Client: The target is Immunity protein 70 of a polymorphic toxin system.

Its sequence is: MPALFLTAILGYEQPRGDKVGLMLFPGDDDVASPDVSWSYTGFSMFRKWLAQAEGFTLTEMNGFGGERQWRSVSTTLAPLLNHPDDDGPDLTPAQCAAMLPRLEAILDQRQSDDSDPVIRRRIEDVRESITVLRFCVDKDVELIFG

The starting minibinder is: KKKYDLDNPADREEFVELIAERAAKRLRRLIEDGEPGLVIEDTLAEFIAIYLRRAPKPHASDDVREEIAERVKKKLAQ

Co-folded model of the target and the binder:
């Protein structure tokens, strides 16, 4: 069994030693710029919720323990969903821009659906993600997963 | 792009408040999520270090880091 191919089949949500979460932030070297953050558990729940809004189940997908290929789903959110937690590539401004219309639509459709604290948290996550993504587009900087 | 002069007391206060507010928000979210193995003091130090790497160099002195840490603890007690 070639060791090099094991990394290609490893899951996106592998344990991170003593790290407890991640942050998405602009690559502009400015601490005042917006960011958004989660625990690894919170990010997992956020991405599962987004996938459900997109009409598919995240845990069925390659990278999340399933065998379903990403080309079989149609979503502009793939740069966020088809990505390791915090080990993958930075997102370009173009990738950020491609995600914004769908995230804005989800926010618009769901922001009055706040009967459950968990759902309220997901809506807040969408709102904060939009803020950071828009900043990256406006400033023409990459989005860093850290 | 904001640049902070930490020898200027007004800049230092603004910088400390910015980082403390963000670190407190992140830490509250970890607590709310029930993140297993959470050690508050170690995690707080990690978050401060992350934000300081994003700040303009050169700094941050130990007393700036302690001031931020104390501010975060104060915010969490509220």

Consultant: All structures and binding changes here are computed predictions, not laboratory measurements.

Client: What does E35F do to the binder?

Consultant: Predicted binding is about the same. The binder's loop residue Glu35 hydrogen-bonds to the target's Ser39 and Thr41, whereas phenylalanine rests against target Val20. The nonpolar contact may offset the lost bonds. The starting design remains the template, meaning the best so far.

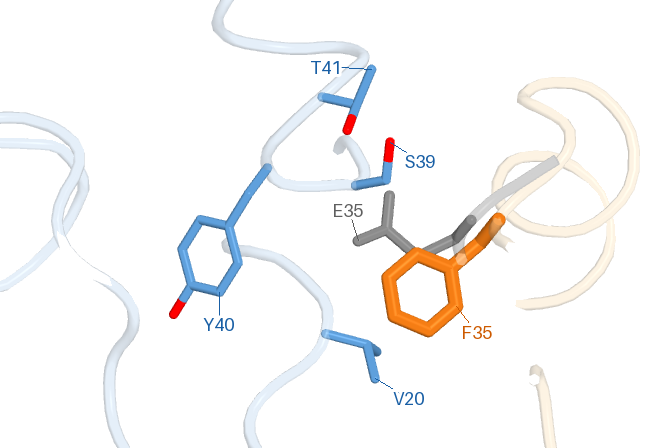
E35F is shown with the old side chain gray, the new one orange, and target Val20, Ser39, Tyr40 and Thr41 blue. Here and below, any dashes link polar atoms that lie close in one sampled model; the description keeps to bonds found in a majority of the models.

Client: And R54I, in helix 2?

Consultant: This mutant also ties in the prediction, so the template stays. Isoleucine loses arginine's salt bridge to target Asp35, but still meets the target's Phe25 and Val31 and adds Asp29. That salt bridge appears dispensable.

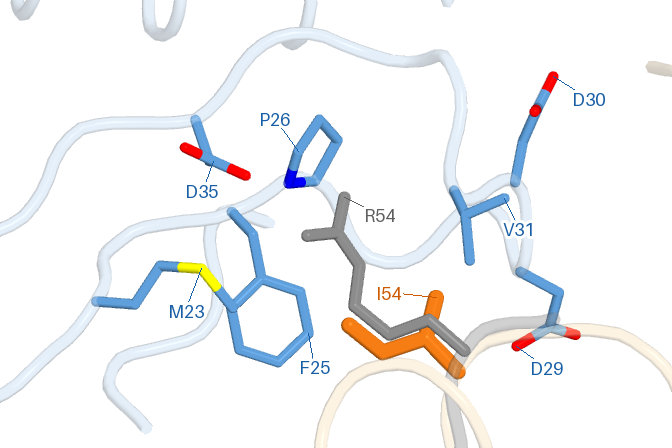
R54I is shown with target Phe25, Asp29, Val31 and Asp35.

Client: What about R26S, in helix 1?

Consultant: Predicted affinity is much higher, and this becomes the template. Arginine lies against target Ser37, while serine hydrogen-bonds to it. Binder Leu30 gains contact with target Trp38, and binder Asp33 engages target Ser39 more fully, though binder Arg29 loses its salt bridge to target Glu128. A smaller side chain probably lets the helix settle against the target's strand.

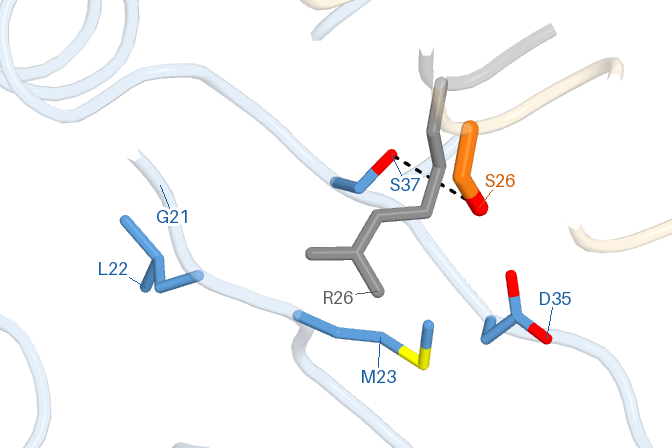
R26S appears beside target Met23, Asp35 and Ser37.

Client: How does R29V fare, one turn along?

Consultant: Predicted binding is weaker, so arginine stays. It hydrogen-bonds to the target's Ser37 backbone and forms salt bridges with Glu124 and Asp125 on a target helix. Valine only grazes target Arg121, and neighbouring salt bridges disappear too. It seems to lack the reach and charge that suit this acidic patch.

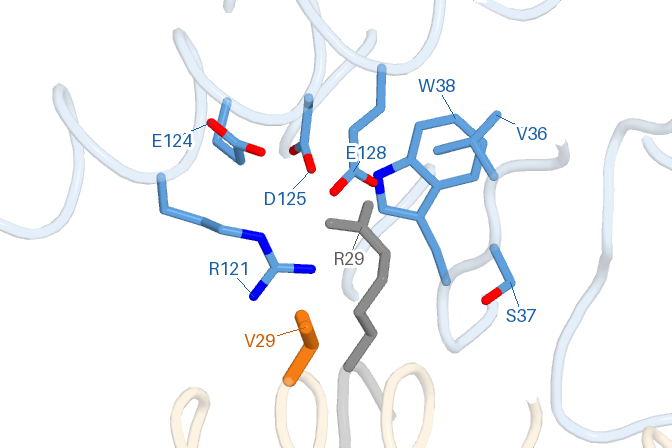
R29V is shown with target Ser37, Arg121, Glu124 and Asp125.

Client: What happens with K1S and I50F together?

Consultant: The pair comes out ahead in the prediction and is carried forward. At the binder's N-terminus, serine gives up lysine's contacts with the target's Asp28, Asp29 and Asp30. In helix 2, isoleucine touches target Met23, while phenylalanine reaches target Phe25 too. Binder Arg54 gains a hydrogen bond to the target's Pro26 backbone, and binder Ser26 now bonds to target Ser37 through its own backbone. The ring may cover the hydrophobic patch better, but neither replacement can be credited alone.

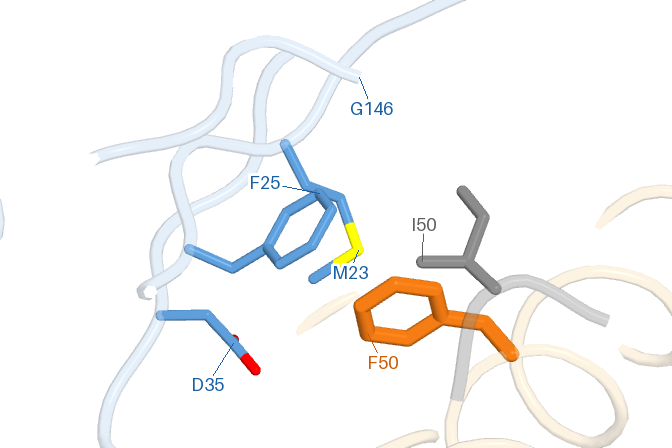
I50F appears with target Met23, Phe25 and Asp35.

Client: And P56K, in the loop after helix 2?

Consultant: It is expected to help, and it joins the template. Proline only brushes target Val31, and lysine has similarly faint contact with target Asp29. Attraction to that acidic loop or a freer backbone might contribute, but the contacts don't explain the gain.

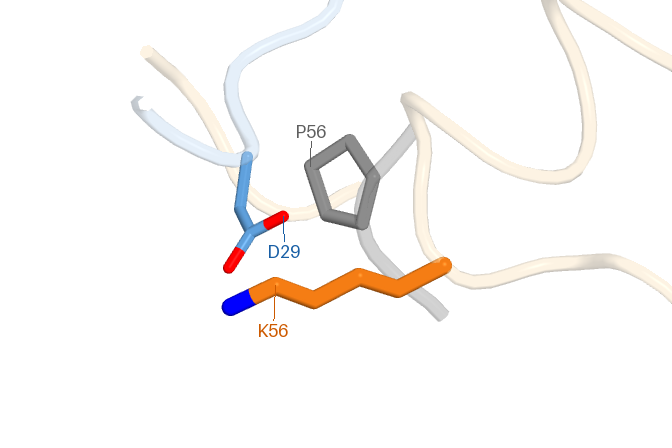
P56K is shown near target Asp29, with the old binder laid onto the new pose.

Client: What if that lysine becomes arginine, K56R?

Consultant: Predicted affinity is essentially unchanged, so lysine remains. Both side chains are positive and just skim target Asp29, which may make them interchangeable.

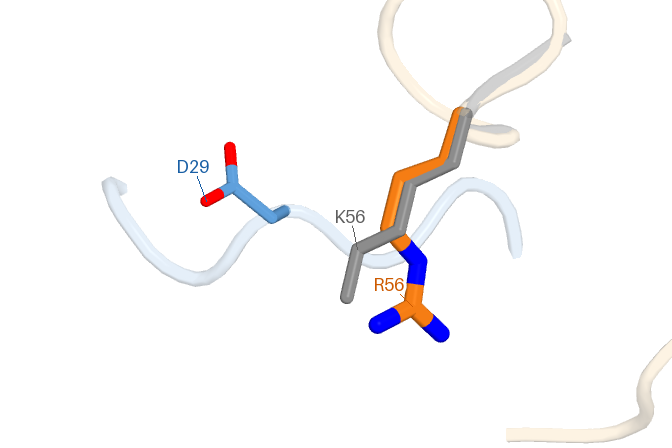
K56R appears near target Asp29.

Client: How about R22E with D33N?

Consultant: Predicted binding is far weaker, and neither helix 1 replacement is kept. Binder Arg22 hydrogen-bonds to the target backbone at Val31 and Ser33 and pairs with target Asp35. Glutamate touches Val31 but puts a negative charge beside that aspartate. Binder Asp33 bonds to target Ser39 and forms a salt bridge with target Arg121; asparagine loses these interactions, though it still contacts the arginine. The binder also shifts position. Poorer charge matching is a likely cause, but the blame cannot be divided.

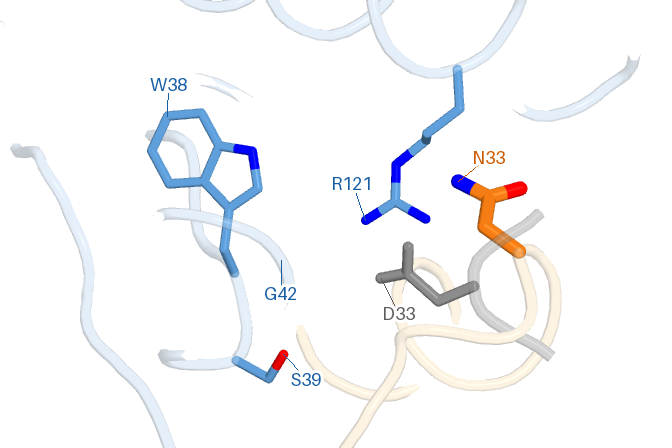
D33N is shown with target Trp38, Ser39, Gly42 and Arg121.

Client: What do L18I and S26R do together?

Consultant: This mutant falls far behind in the prediction and is set aside. In helix 1, Leu18 hardly reaches target Val31, whereas isoleucine sits against it and target Ala32. Arginine at 26 exchanges serine's backbone bond to target Ser37 for contact with that residue and a bond to the target's Trp38 backbone. The binder moves, and its Leu30 leaves both those residues. Since R26S alone was strongly favored earlier, arginine's bulk is the likelier cause, although L18I may contribute.

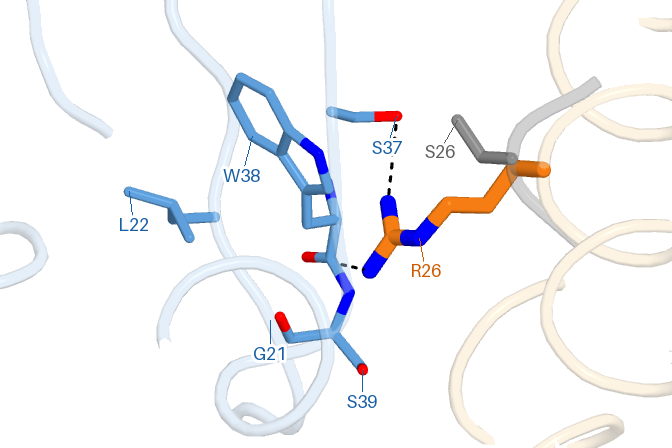
S26R is shown with target Ser37, Trp38 and Ser39, with the old binder laid onto the new pose.

Client: And E32D, late in helix 1?

Consultant: The prediction is level, leaving the template as it is. Glutamate forms a salt bridge with target Arg121 but lies near the negative target Glu124. The shorter aspartate scarcely reaches the arginine, so losing an attraction and a repulsion may balance out.

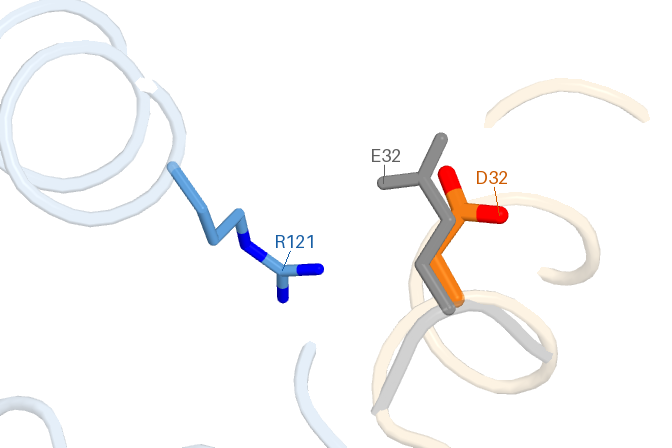
E32D appears beside target Arg121.

Client: What about E32Y?

Consultant: Predicted binding again holds steady, and glutamate stays. Tyrosine trades the salt bridge for a seat against target Arg121 and a hydrogen bond to the target's Pro117 backbone. This position seems tolerant of different chemistries.

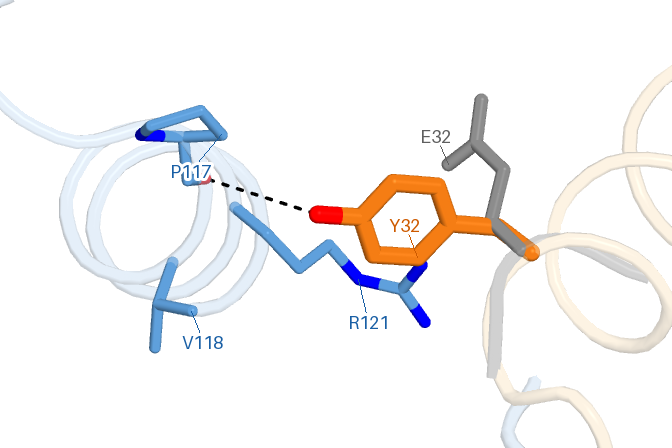
E32Y is shown with target Pro117, Val118 and Arg121.

Client: How does R29D compare?

Consultant: Predicted affinity is much lower, so the replacement is dropped. Arginine's salt bridges and its bond to the target's Ser37 backbone vanish, and aspartate sits near the target's Glu124 and Glu128. Repulsion probably takes the place of attraction.

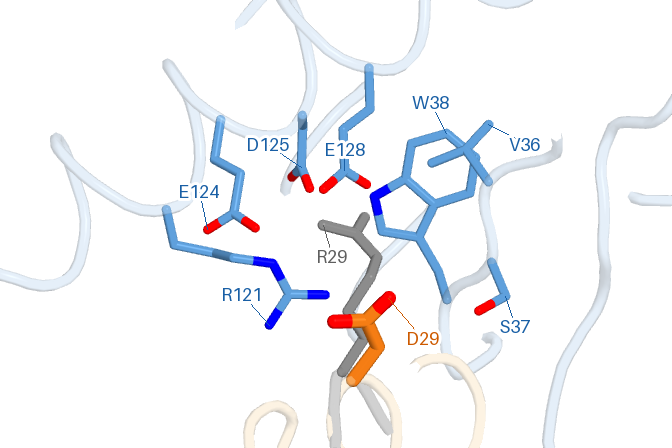
R29D appears with target Ser37, Glu124, Asp125 and Glu128.

Client: And F50Y, in helix 2?

Consultant: It is expected to hurt, and the template keeps phenylalanine. Both rings contact the target's Met23 and Phe25. However, binder Arg54 loses its links to target Pro26 and Asp28 and pairs with target Asp35 instead. The added hydroxyl may suit this nonpolar patch poorly, though the ring's own contacts show no difference.

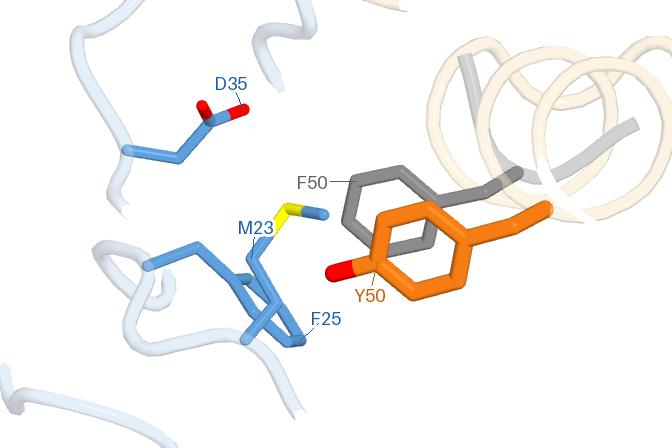
F50Y is shown with target Met23, Phe25 and Asp35.

Client: What does L30A do, in helix 1?

Consultant: The mutant has lower predicted affinity and is not kept. Leucine lies along the target strand at Ser37, Trp38 and Ser39, while alanine only grazes Ser39. Binder Ser26 also loses its bond to that strand. New contacts with the target's loop apparently cannot make up for the missing hydrophobic bulk.

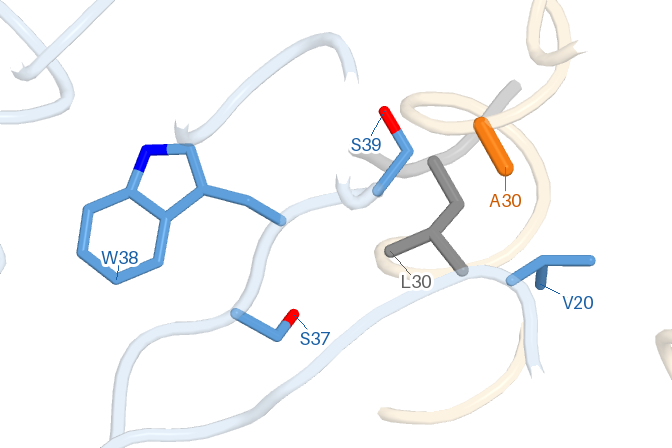
L30A appears with target Val20, Ser37, Trp38 and Ser39.

Client: How about R54L?

Consultant: It makes no clear difference to predicted binding, so arginine stays. Leucine keeps contact with target Val31 and adds Asp29, but gives up target Phe25, the salt bridge to Asp28 and bonds to the target backbone. Binder Lys56 gains a bond to the backbone of target Asp29, which may compensate. As with isoleucine, charge here seems optional.

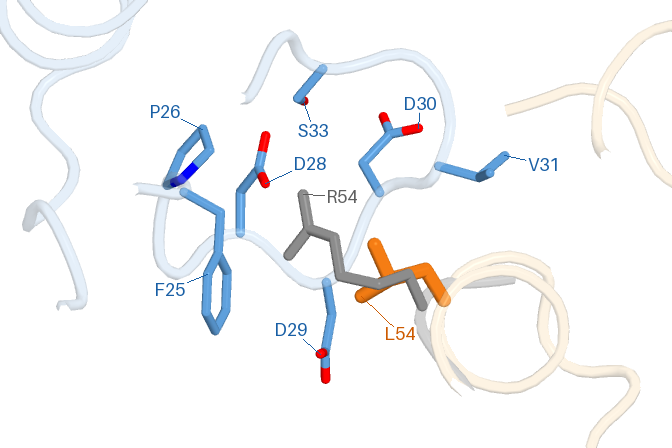
R54L is shown with target Phe25, Asp28, Asp29 and Val31.

Client: And R29Y?

Consultant: Predicted binding is much weaker, and the template is unchanged. Tyrosine leans on target Arg121 and hydrogen-bonds to target Glu124, but loses arginine's salt bridges and its bond to the target's Ser37 backbone. Taken with valine and aspartate, this suggests the site needs a long, positive side chain, and that size alone is insufficient.

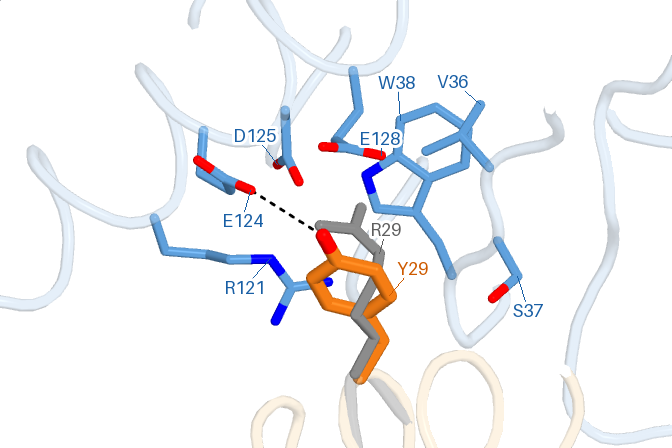
R29Y appears with target Ser37, Arg121, Glu124 and Asp125.

Client: What happens with A55W, at the end of helix 2?

Consultant: It comes out far behind in the prediction, so alanine remains. Either residue touches target Val31, but with tryptophan, binder Ser26 and Leu30 lose their hold on target Ser37, and binder Arg54 loses its bond to target Pro26. Despite new salt bridges nearby, the large ring probably disturbs how the binder sits.

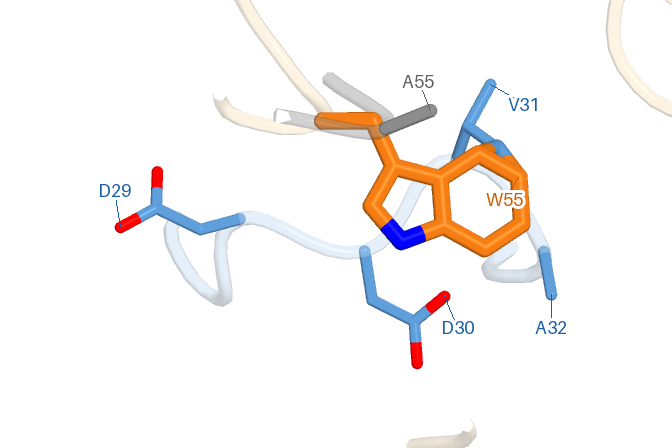
A55W is shown with target Asp29, Asp30, Val31 and Ala32.

Client: Which design is best overall?

Consultant: The template carrying K1S, R26S, I50F and P56K. Its predicted binding is far stronger than the starting design's, and its interface is modelled with confidence.

Its sequence is: SKKYDLDNPADREEFVELIAERAAKSLRRLIEDGEPGLVIEDTLAEFIAFYLRRAKKPHASDDVREEIAERVKKKLAQ

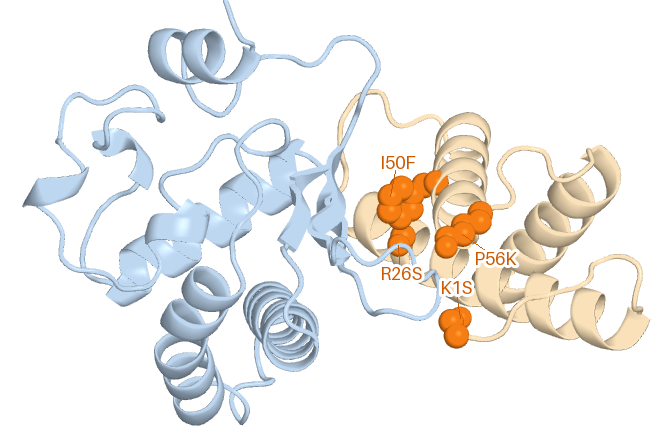
The whole final complex shows the target in pale blue, the binder in pale orange, and side chains that differ from the start as orange spheres.

Client: So what does this target want from a binder?

Consultant: The predictions favor a helix fitted closely to the target strand from Ser37 to Ser39, with a small residue such as serine at binder position 26 and a larger hydrophobic one such as leucine at 30. They favor arginine at 29, facing the target's Glu124 and Asp125. Binder Arg22 and Asp33 complement target Asp35 and Arg121, although their importance is supported only as a pair.

In helix 2, they favor phenylalanine over tyrosine at 50, against target Met23 and Phe25, and a small residue at 55, beside target Val31. Lysine or arginine suits loop position 56, while binder positions 32, 35 and 54 tolerate the replacements tried. The predictions argue against bulk at 26 or 55, trimming Leu30, removing the positive charge at 29, and placing acidic side chains opposite the target's own.